Side-chain swaps in a nanobody against a Vibrio bivalvicida protein

The target was the DUF2850 domain-containing protein from Vibrio bivalvicida: MLWIEVDAPDYNTDVLFLNERGVYRNERLISTRFLFDGTTVTIKTGQGNYVYQIAGSDNKPLLKRLEPSIPPKRFAKGS

The starting nanobody, numbered sequentially, was: QVQLQESGGGLVQPGGSLRLSCAASGDISSLTAVGWYRQAPGHQRELVAVKARGVNQFYTESVKGRFTISRDNARKMVYLQMNSLKPEDTAVYYCNAIWIPTYYGYYDLYEYWGQGTQVTVSS

In silico complex, binder last:
């Protein structure tokens, strides 16, 4: 499941990829564990939790990073 | 409105190399991401590699260290260098591009696909 950062600076657009192995940020596997409660994805890493709220519409979902909240990050669902 | 055209596929022996090319009909420098997907017979299309605007990228685990995605914005080209090819790499390879304009509180996503190029790795 591919997610691409929106409103990012031209030089640093992040990519998230989620599969059965875990969560990748760009080229790095950052966690083998995540929790989904229907509205919130929590990614447990060695550096702490990254928490995202699922927002947007069913056809155009948006991940909004809640934790850490600064800097704000948002991701659009790719193919 | 971007049209994509792949080339460079073919038949190659295991351990060989191919370079796939993808020509775009328009400017690609503002696109959010470019990528390569592949589809083997009887399988769903899968992501091979994606390169976001800037420096960030992702490779599926089975191709890490063997494949390299790159792009040349001036020539409007996306490339996939495939080294150490294996029979399991046999598939139709598709060039893909993504543009994600954002608006007040939401976004649109436009995807562009080529027609595919066959890569066959046979012993």
């Amino acid at each position: 499941m591919l997610w691409i950062e929106v409103d990012a600076p031209d030089y640093n657009t992040d990519v998230l990829f989620l599969n059965e192995r875990g969560v990748y940020r760009n080229e790095r596997l950052i966690s083998t564990r995540f929790l989904f409660d229907g509205t919130t994805v929590t990614i447990k890493t060695g550096q702490g939790n990254y928490v995202y709220q699922i927002a947007g519409s069913d056809n155009k979902p948006l991940l909004k990073r809640l934790e850490p909240s600064i800097p704000p990050k948002r991701f659009a669902k790719g193919s | 409105q971007v049209q994509l055209q792949e080339s460079g596929g073919g038949l190659v022996q295991p351990g060989g190399s191919l370079r796939l090319s993808c020509a775009a009909s328009g400017d690609i420098s503002s696109l959010t991401a470019v990528g390569w997907y592949r589809q083997a017979p009887g399988h769903q299309r899968e992501l091979v590699a994606v390169k976001a605007r800037g420096v960030n990228q992702f490779y599926t685990e089975s191709v890490k260290g063997r494949f390299t995605i790159s792009r040349d914005n001036a020539r409007k080209m996306v490339y996939l260098q495939m080294n150490s090819l294996k029979p399991e790499d046999t598939a139709v390879y598709y060039c893909n591009a993504i543009w994600i304009p954002t608006y007040y509180g939401y976004y649109d996503l436009y995807e562009y696909w080529g027609q595919g190029t066959q890569v066959t790795v046979s012993s």

All structures and binding effects here were computed, and none was measured in a lab.

With binder alanine 52 to threonine and asparagine 56 to leucine introduced in CDR2, predicted affinity fell. Ala52 had rested against target Thr13, while Asn56 had hydrogen-bonded to target Asn12, Asp14, Asn26 and the Thr13 backbone. Leucine's side chain cannot make those bonds, a plausible cause, but this double mutant gave no reliable pose. The starting design remained the template, meaning the best design so far.

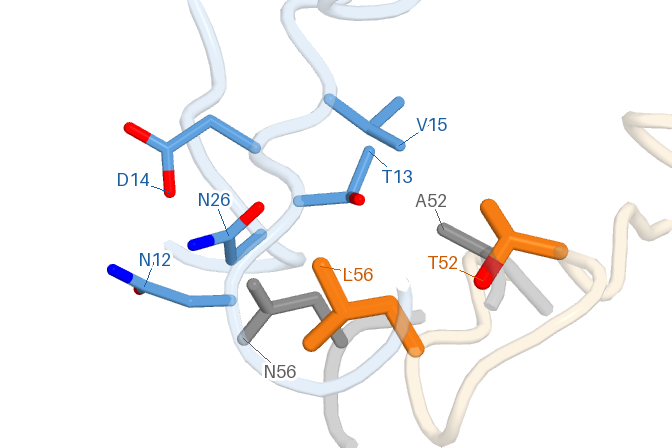
Asparagine 56 to leucine and alanine 52 to threonine near target Thr13, Asp14 and Asn26, with old side chains gray, new ones orange and target residues blue. Here and below, any dashes link polar atoms that lie close in one sampled model; a bond that most other predictions lack is treated as absent in the text.

After arginine 53 to lysine and phenylalanine 58 to histidine, the binder was predicted to hold on about as tightly as the template. Lys53 kept the positive charge and the salt bridge to target Asp10. The histidine ring still lay against target Phe17 and Tyr24, trading Asn26 for Glu27.

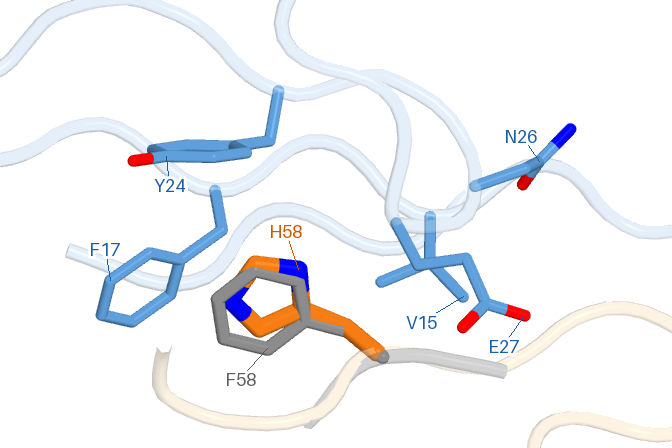
Phenylalanine 58 to histidine beside target Phe17, Tyr24, Asn26 and Glu27.

Computed affinity after tyrosine 59 to tryptophan and leucine 109 to phenylalanine stood level with the template's. Both larger side chains made fuller contact, Trp59 with target Glu27 and Phe109, in CDR3, with target Ala76, Lys77 and Gly78. Binder Gln57 and Ile100 lost contacts in those same patches, perhaps cancelling any gain.

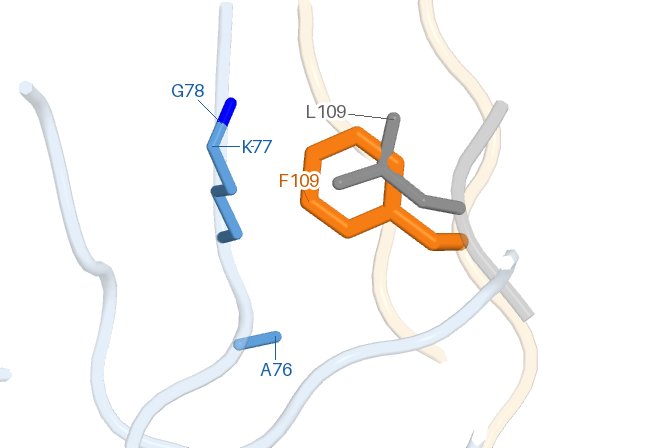
Leucine 109 to phenylalanine beside target Ala76, Lys77 and Gly78.

The prediction for valine 55 to methionine with isoleucine 98 to glycine was severely impaired binding. Val55 had only grazed target Tyr11, whereas Ile98 in CDR3 had packed against target Ile4. Glycine removes that hydrophobic contact and loosens the backbone, and methionine may have fitted poorly, but there was no trustworthy pose for checking either idea.

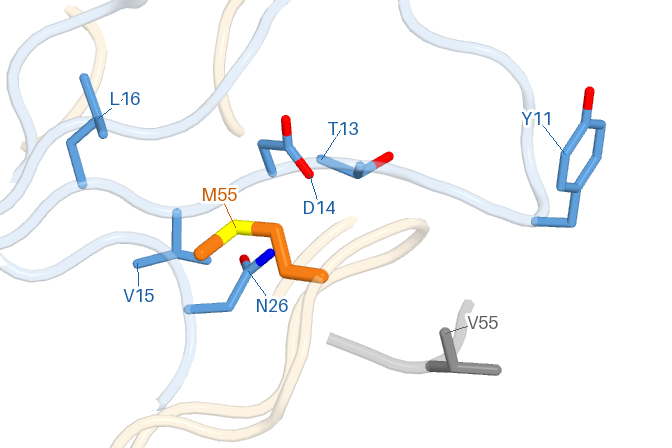
Valine 55 to methionine, laid onto the earlier design's pose, near target Tyr11, Thr13 and Asp14.

With threonine 32 to serine and tyrosine 107 to phenylalanine, modelled affinity held steady. Position 32 in CDR1 stayed at the fringe of target Ile4 and Thr13. Phe107 lost tyrosine's hydrogen bond to the target Pro61 backbone but still met target Lys60, Leu62 and Ala76 and added Val6, suggesting that the hydroxyl was dispensable.

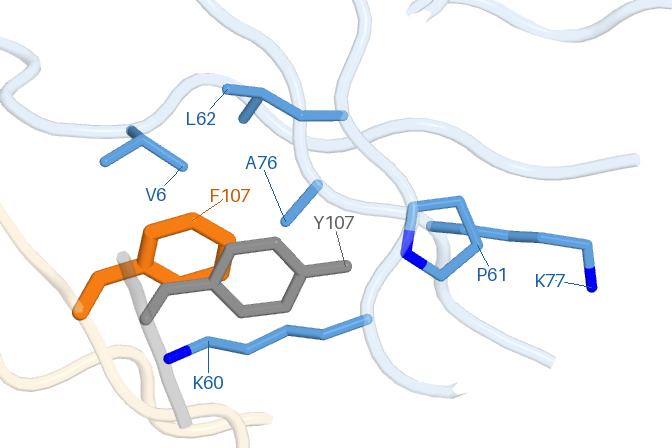
Tyrosine 107 to phenylalanine among target Val6, Lys60, Pro61, Leu62 and Ala76.

After phenylalanine 58 to aspartate, the expected grip on the target matched the template's. Asp58 gave up target Tyr24 but still touched Phe17 and Asn26. Its new hydrogen bonds to the target backbone at Asn26 and Glu27 may have offset both the missing ring and the bonds that binder Asn56 lost.

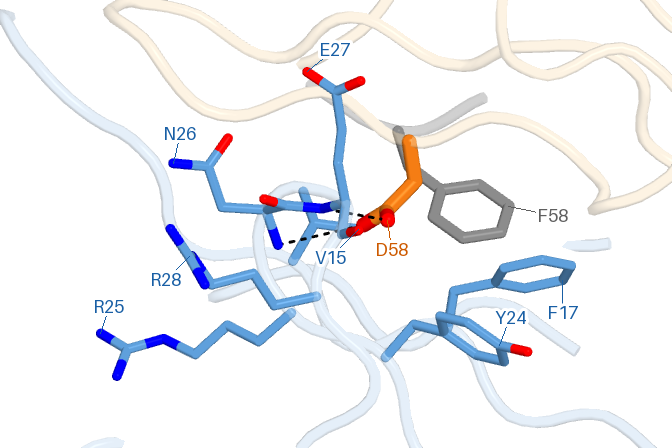
Phenylalanine 58 to aspartate beside target Phe17, Tyr24, Asn26 and Glu27.

Predicted affinity after valine 50 to isoleucine and tyrosine 59 to glycine stood below the template's. These CDR2 residues had only brushed the target, Val50 at Leu2 and Val15, and Tyr59 at Glu27. Such light contacts did not explain the drop, and the mutant could not be placed with confidence.

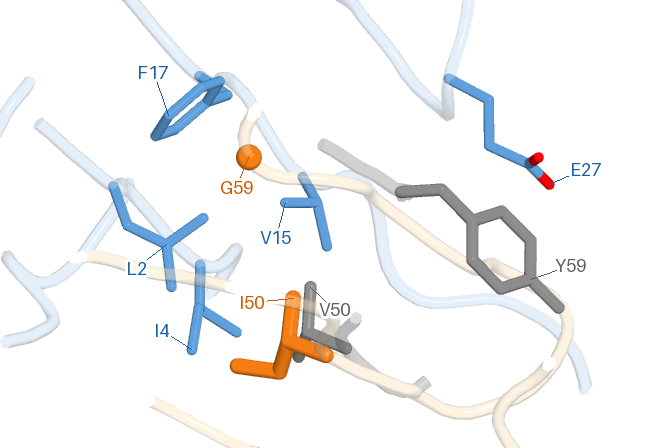
Valine 50 to isoleucine and tyrosine 59 to glycine near target Leu2, Val15 and Glu27.

For tyrosine 107 to asparagine with glutamate 111 to threonine, the model returned unaltered binding. Asn107 lost the ring's packing around target Leu62 and Ala76, and Thr111 lost the hydrogen bond to target Ser79. Other binder residues may have compensated, since Tyr106 now leaned on target Lys60 and Asn96 bonded to target Ser79.

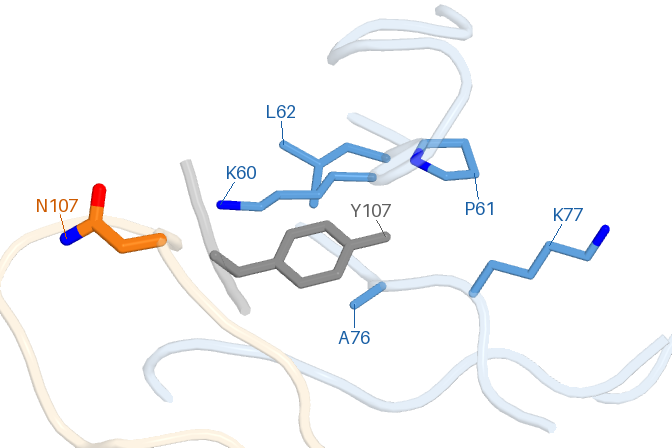
Tyrosine 107 to asparagine near target Lys60, Pro61, Leu62 and Ala76.

With isoleucine 100 to leucine and aspartate 108 to proline in CDR3, computed affinity was essentially unchanged. Leu100 kept target Val6 and Ala76 but let go of Ile4, and proline removed the salt bridge to target Lys60. That bridge seemed expendable, although new contacts between binder Tyr107 and target Asp7 may have covered for it.

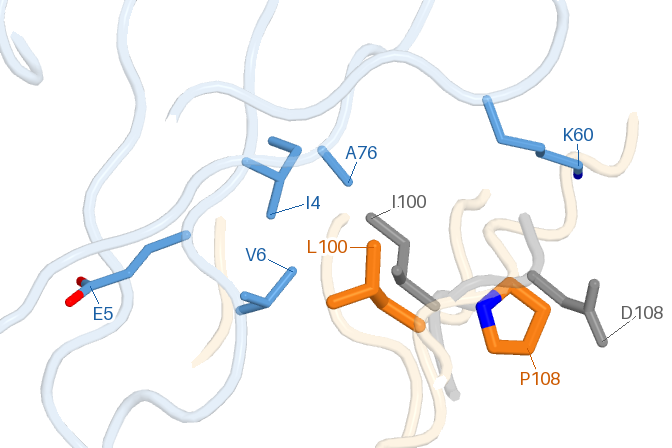
Isoleucine 100 to leucine and aspartate 108 to proline near target Ile4, Val6, Lys60 and Ala76.

After tyrosine 59 to methionine, the mutant was predicted to bind about as tightly as the template. Either side chain merely skimmed target Glu27, so there was probably little at the interface to lose.

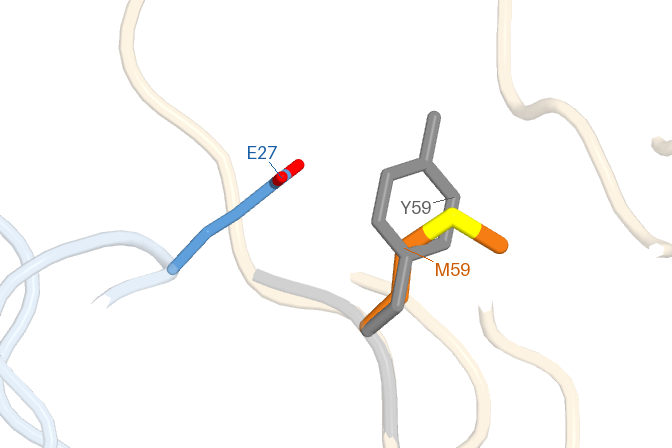
Tyrosine 59 to methionine beside target Glu27.

Modelled affinity after isoleucine 28 to serine and arginine 53 to lysine was on a par with the template's. Position 28 in CDR1 had no lasting target contact in either form. Lys53 again paired with target Asp10, this time adding a backbone hydrogen bond to target Thr13, so either positive residue appeared to serve.

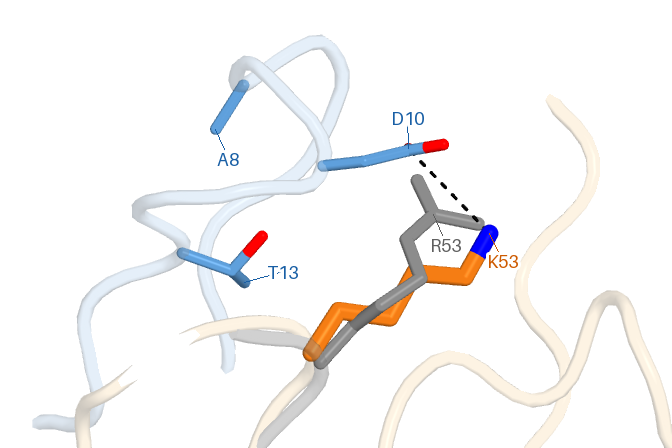
Arginine 53 to lysine near target Ala8, Asp10 and Thr13.

The calculation for phenylalanine 58 to methionine showed impaired binding. Met58 still touched target Phe17 and Tyr24 but lost Asn26. Phenylalanine, histidine and aspartate had each engaged target Asn26 or Glu27, so reaching that loop may have mattered more than being hydrophobic.

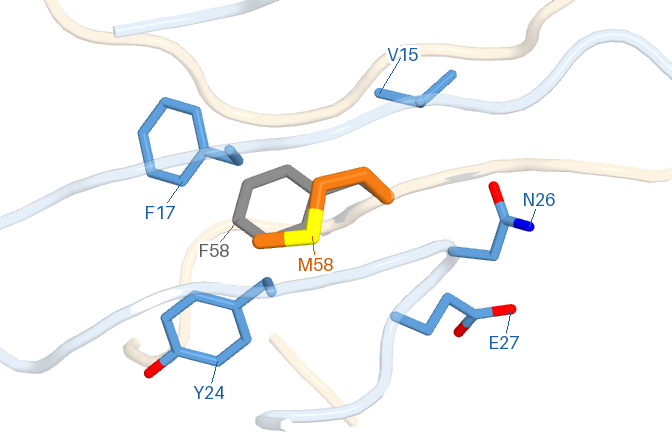
Phenylalanine 58 to methionine beside target Phe17, Tyr24 and Asn26.

With tyrosine 59 to phenylalanine and tyrosine 107 to phenylalanine introduced, predicted affinity rose, and this mutant became the template. Phe59 still hardly reached target Glu27. Phe107 sat against target Val6, Leu62 and Ala76, with a backbone hydrogen bond to target Lys60 in place of the bond to Pro61. That nonpolar patch should suit a plain ring, but the same swap had been neutral alongside Ser32, so neither change could take sole credit.

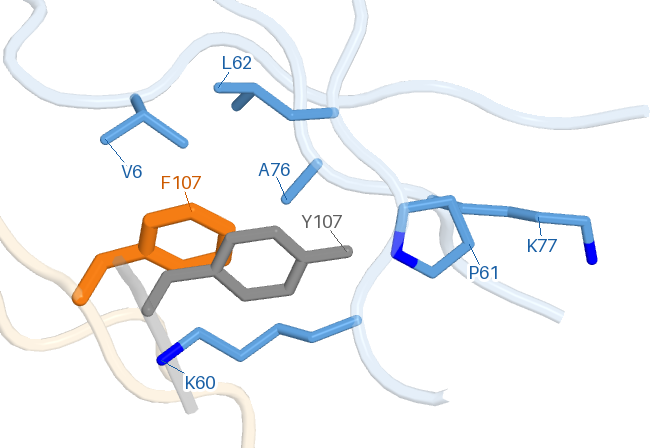
Tyrosine 107 to phenylalanine among target Val6, Lys60, Leu62 and Ala76.

After asparagine 56 to aspartate, the binder was predicted to hold on far more loosely than the new template. The swap put a negative charge next to target Asp14, and the amide's hydrogen-bond network gave way to a bond with the target Val15 backbone. Because the two side chains are nearly the same shape, repulsion and the missing hydrogen-bond donor were the likely causes.

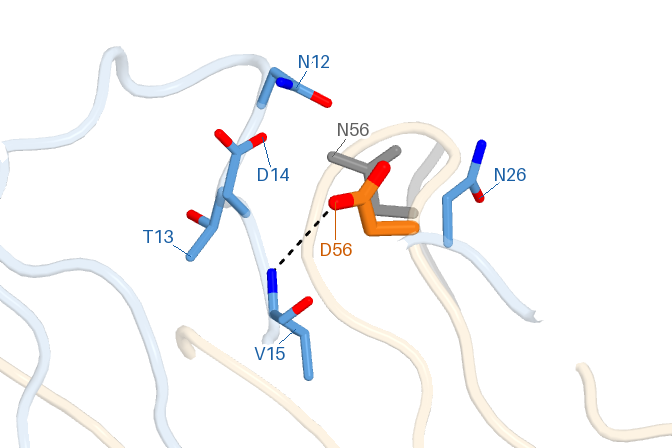
Asparagine 56 to aspartate among target Asn12, Thr13, Asp14, Val15 and Asn26.

Computed affinity after phenylalanine 58 to tyrosine and phenylalanine 59 to leucine stood level with the template's. Tyr58 preserved the ring's contacts with target Phe17, Tyr24 and Asn26, apparently with room for its hydroxyl. Leu59 stayed at the margin of target Glu27.

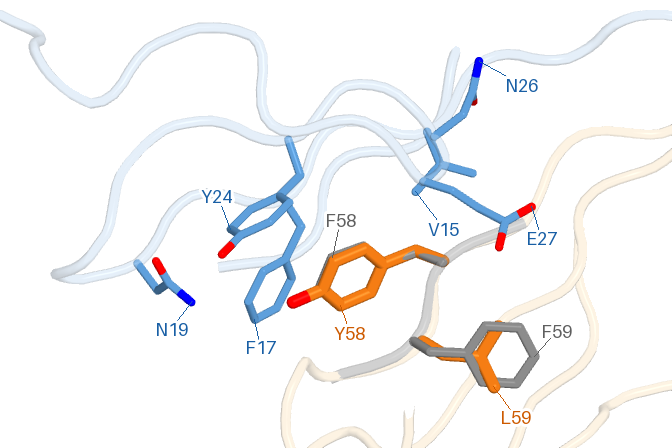
Phenylalanine 58 to tyrosine and phenylalanine 59 to leucine near target Phe17, Tyr24, Asn26 and Glu27.

For asparagine 56 to tyrosine with glutamate 111 to glutamine, the model gave greatly impaired binding. Gln111 kept a hydrogen bond to target Ser79, though not the one to its backbone. Tyr56 pressed against target Asn12, Thr13, Asp14 and Asn26 without bonding to them, and binder Phe58 lost target Asn26. Given the aspartate result, position 56 was the stronger suspect.

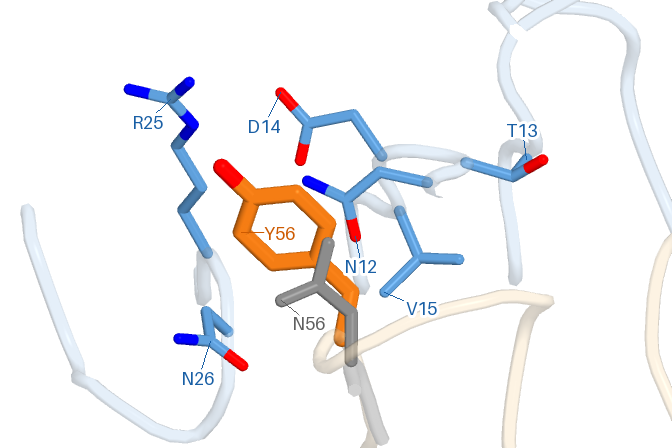
Asparagine 56 to tyrosine among target Asn12, Thr13, Asp14 and Asn26.

With threonine 32 to leucine and tyrosine 106 to aspartate, modelled affinity rose, and both swaps joined the template. Leu32 settled onto target Ile4, a hydrophobic partner that threonine had only grazed, and binder Ala33 followed. Position 106 made no stable contact before or after, but its neighbours Gly105 and Phe107 now engaged target Arg74. Either region could have supplied the gain.

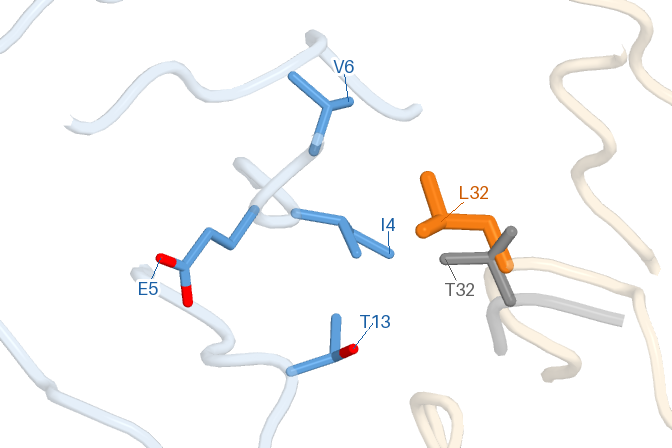
Threonine 32 to leucine near target Ile4, Glu5 and Thr13.

After glycine 54 to asparagine, the binder was expected to hold on more tightly than the template, and the swap was kept. Glycine had met target Asp10 backbone to backbone, whereas Asn54 both hydrogen-bonded to it and packed against it. An amide is a good partner for an acidic residue, and CDR2 also seemed to seat more closely, with Val50, Arg53 and Val55 gaining contact with target Val15, Thr13 and Tyr11 respectively.

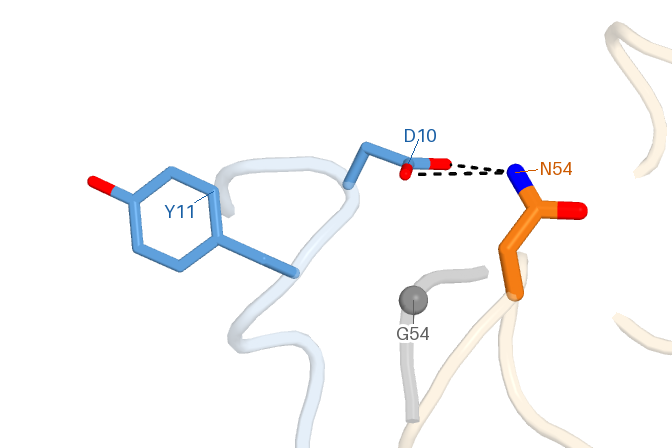
Glycine 54 to asparagine beside target Asp10 and Tyr11.

The best design overall carried Leu32, Asn54, Phe59, Asp106 and Phe107. It was predicted to bind far better than the start, with a confidently modelled interface.

Its sequence was: QVQLQESGGGLVQPGGSLRLSCAASGDISSLLAVGWYRQAPGHQRELVAVKARNVNQFFTESVKGRFTISRDNARKMVYLQMNSLKPEDTAVYYCNAIWIPTYYGDFDLYEYWGQGTQVTVSS

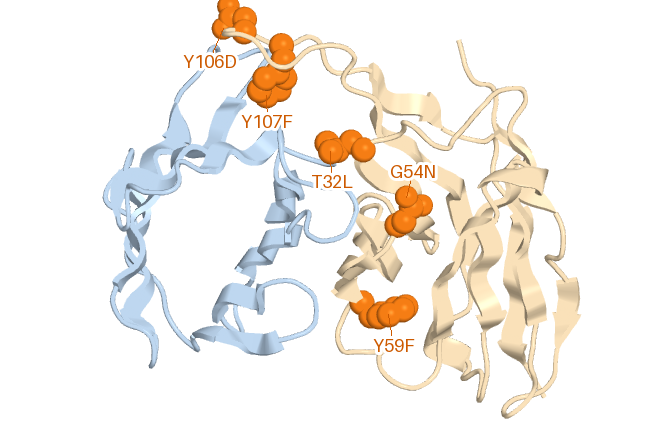
The whole final complex, with the target pale blue, the binder pale orange and the side chains that differ from the start as orange spheres.

The predictions favored a polar CDR2 against the target stretch from Asp10 to Asp14, with a positive residue at binder position 53 and asparagines at 54 and 56. Every mutant that replaced Asn56, whether with an acidic, aliphatic or aromatic residue, fared worse, even though Asn56 retained only its Thr13 backbone bond and its packing on target Thr13 and Asn26 in the best design. Binder position 58 appeared to need a side chain spanning target Phe17 and the loop at Asn26 and Glu27, which methionine failed to do.

Elsewhere, the favored binder covered target Ile4 with hydrophobic Leu32 and set Phe107 against target Leu62 and Ala76, though each arrived with a second swap. Binder position 59 accepted various large side chains, and positions 107 to 109 were forgiving. Glycine at 59 or 98 looked best avoided, with the caveat that each was seen only in a double mutant.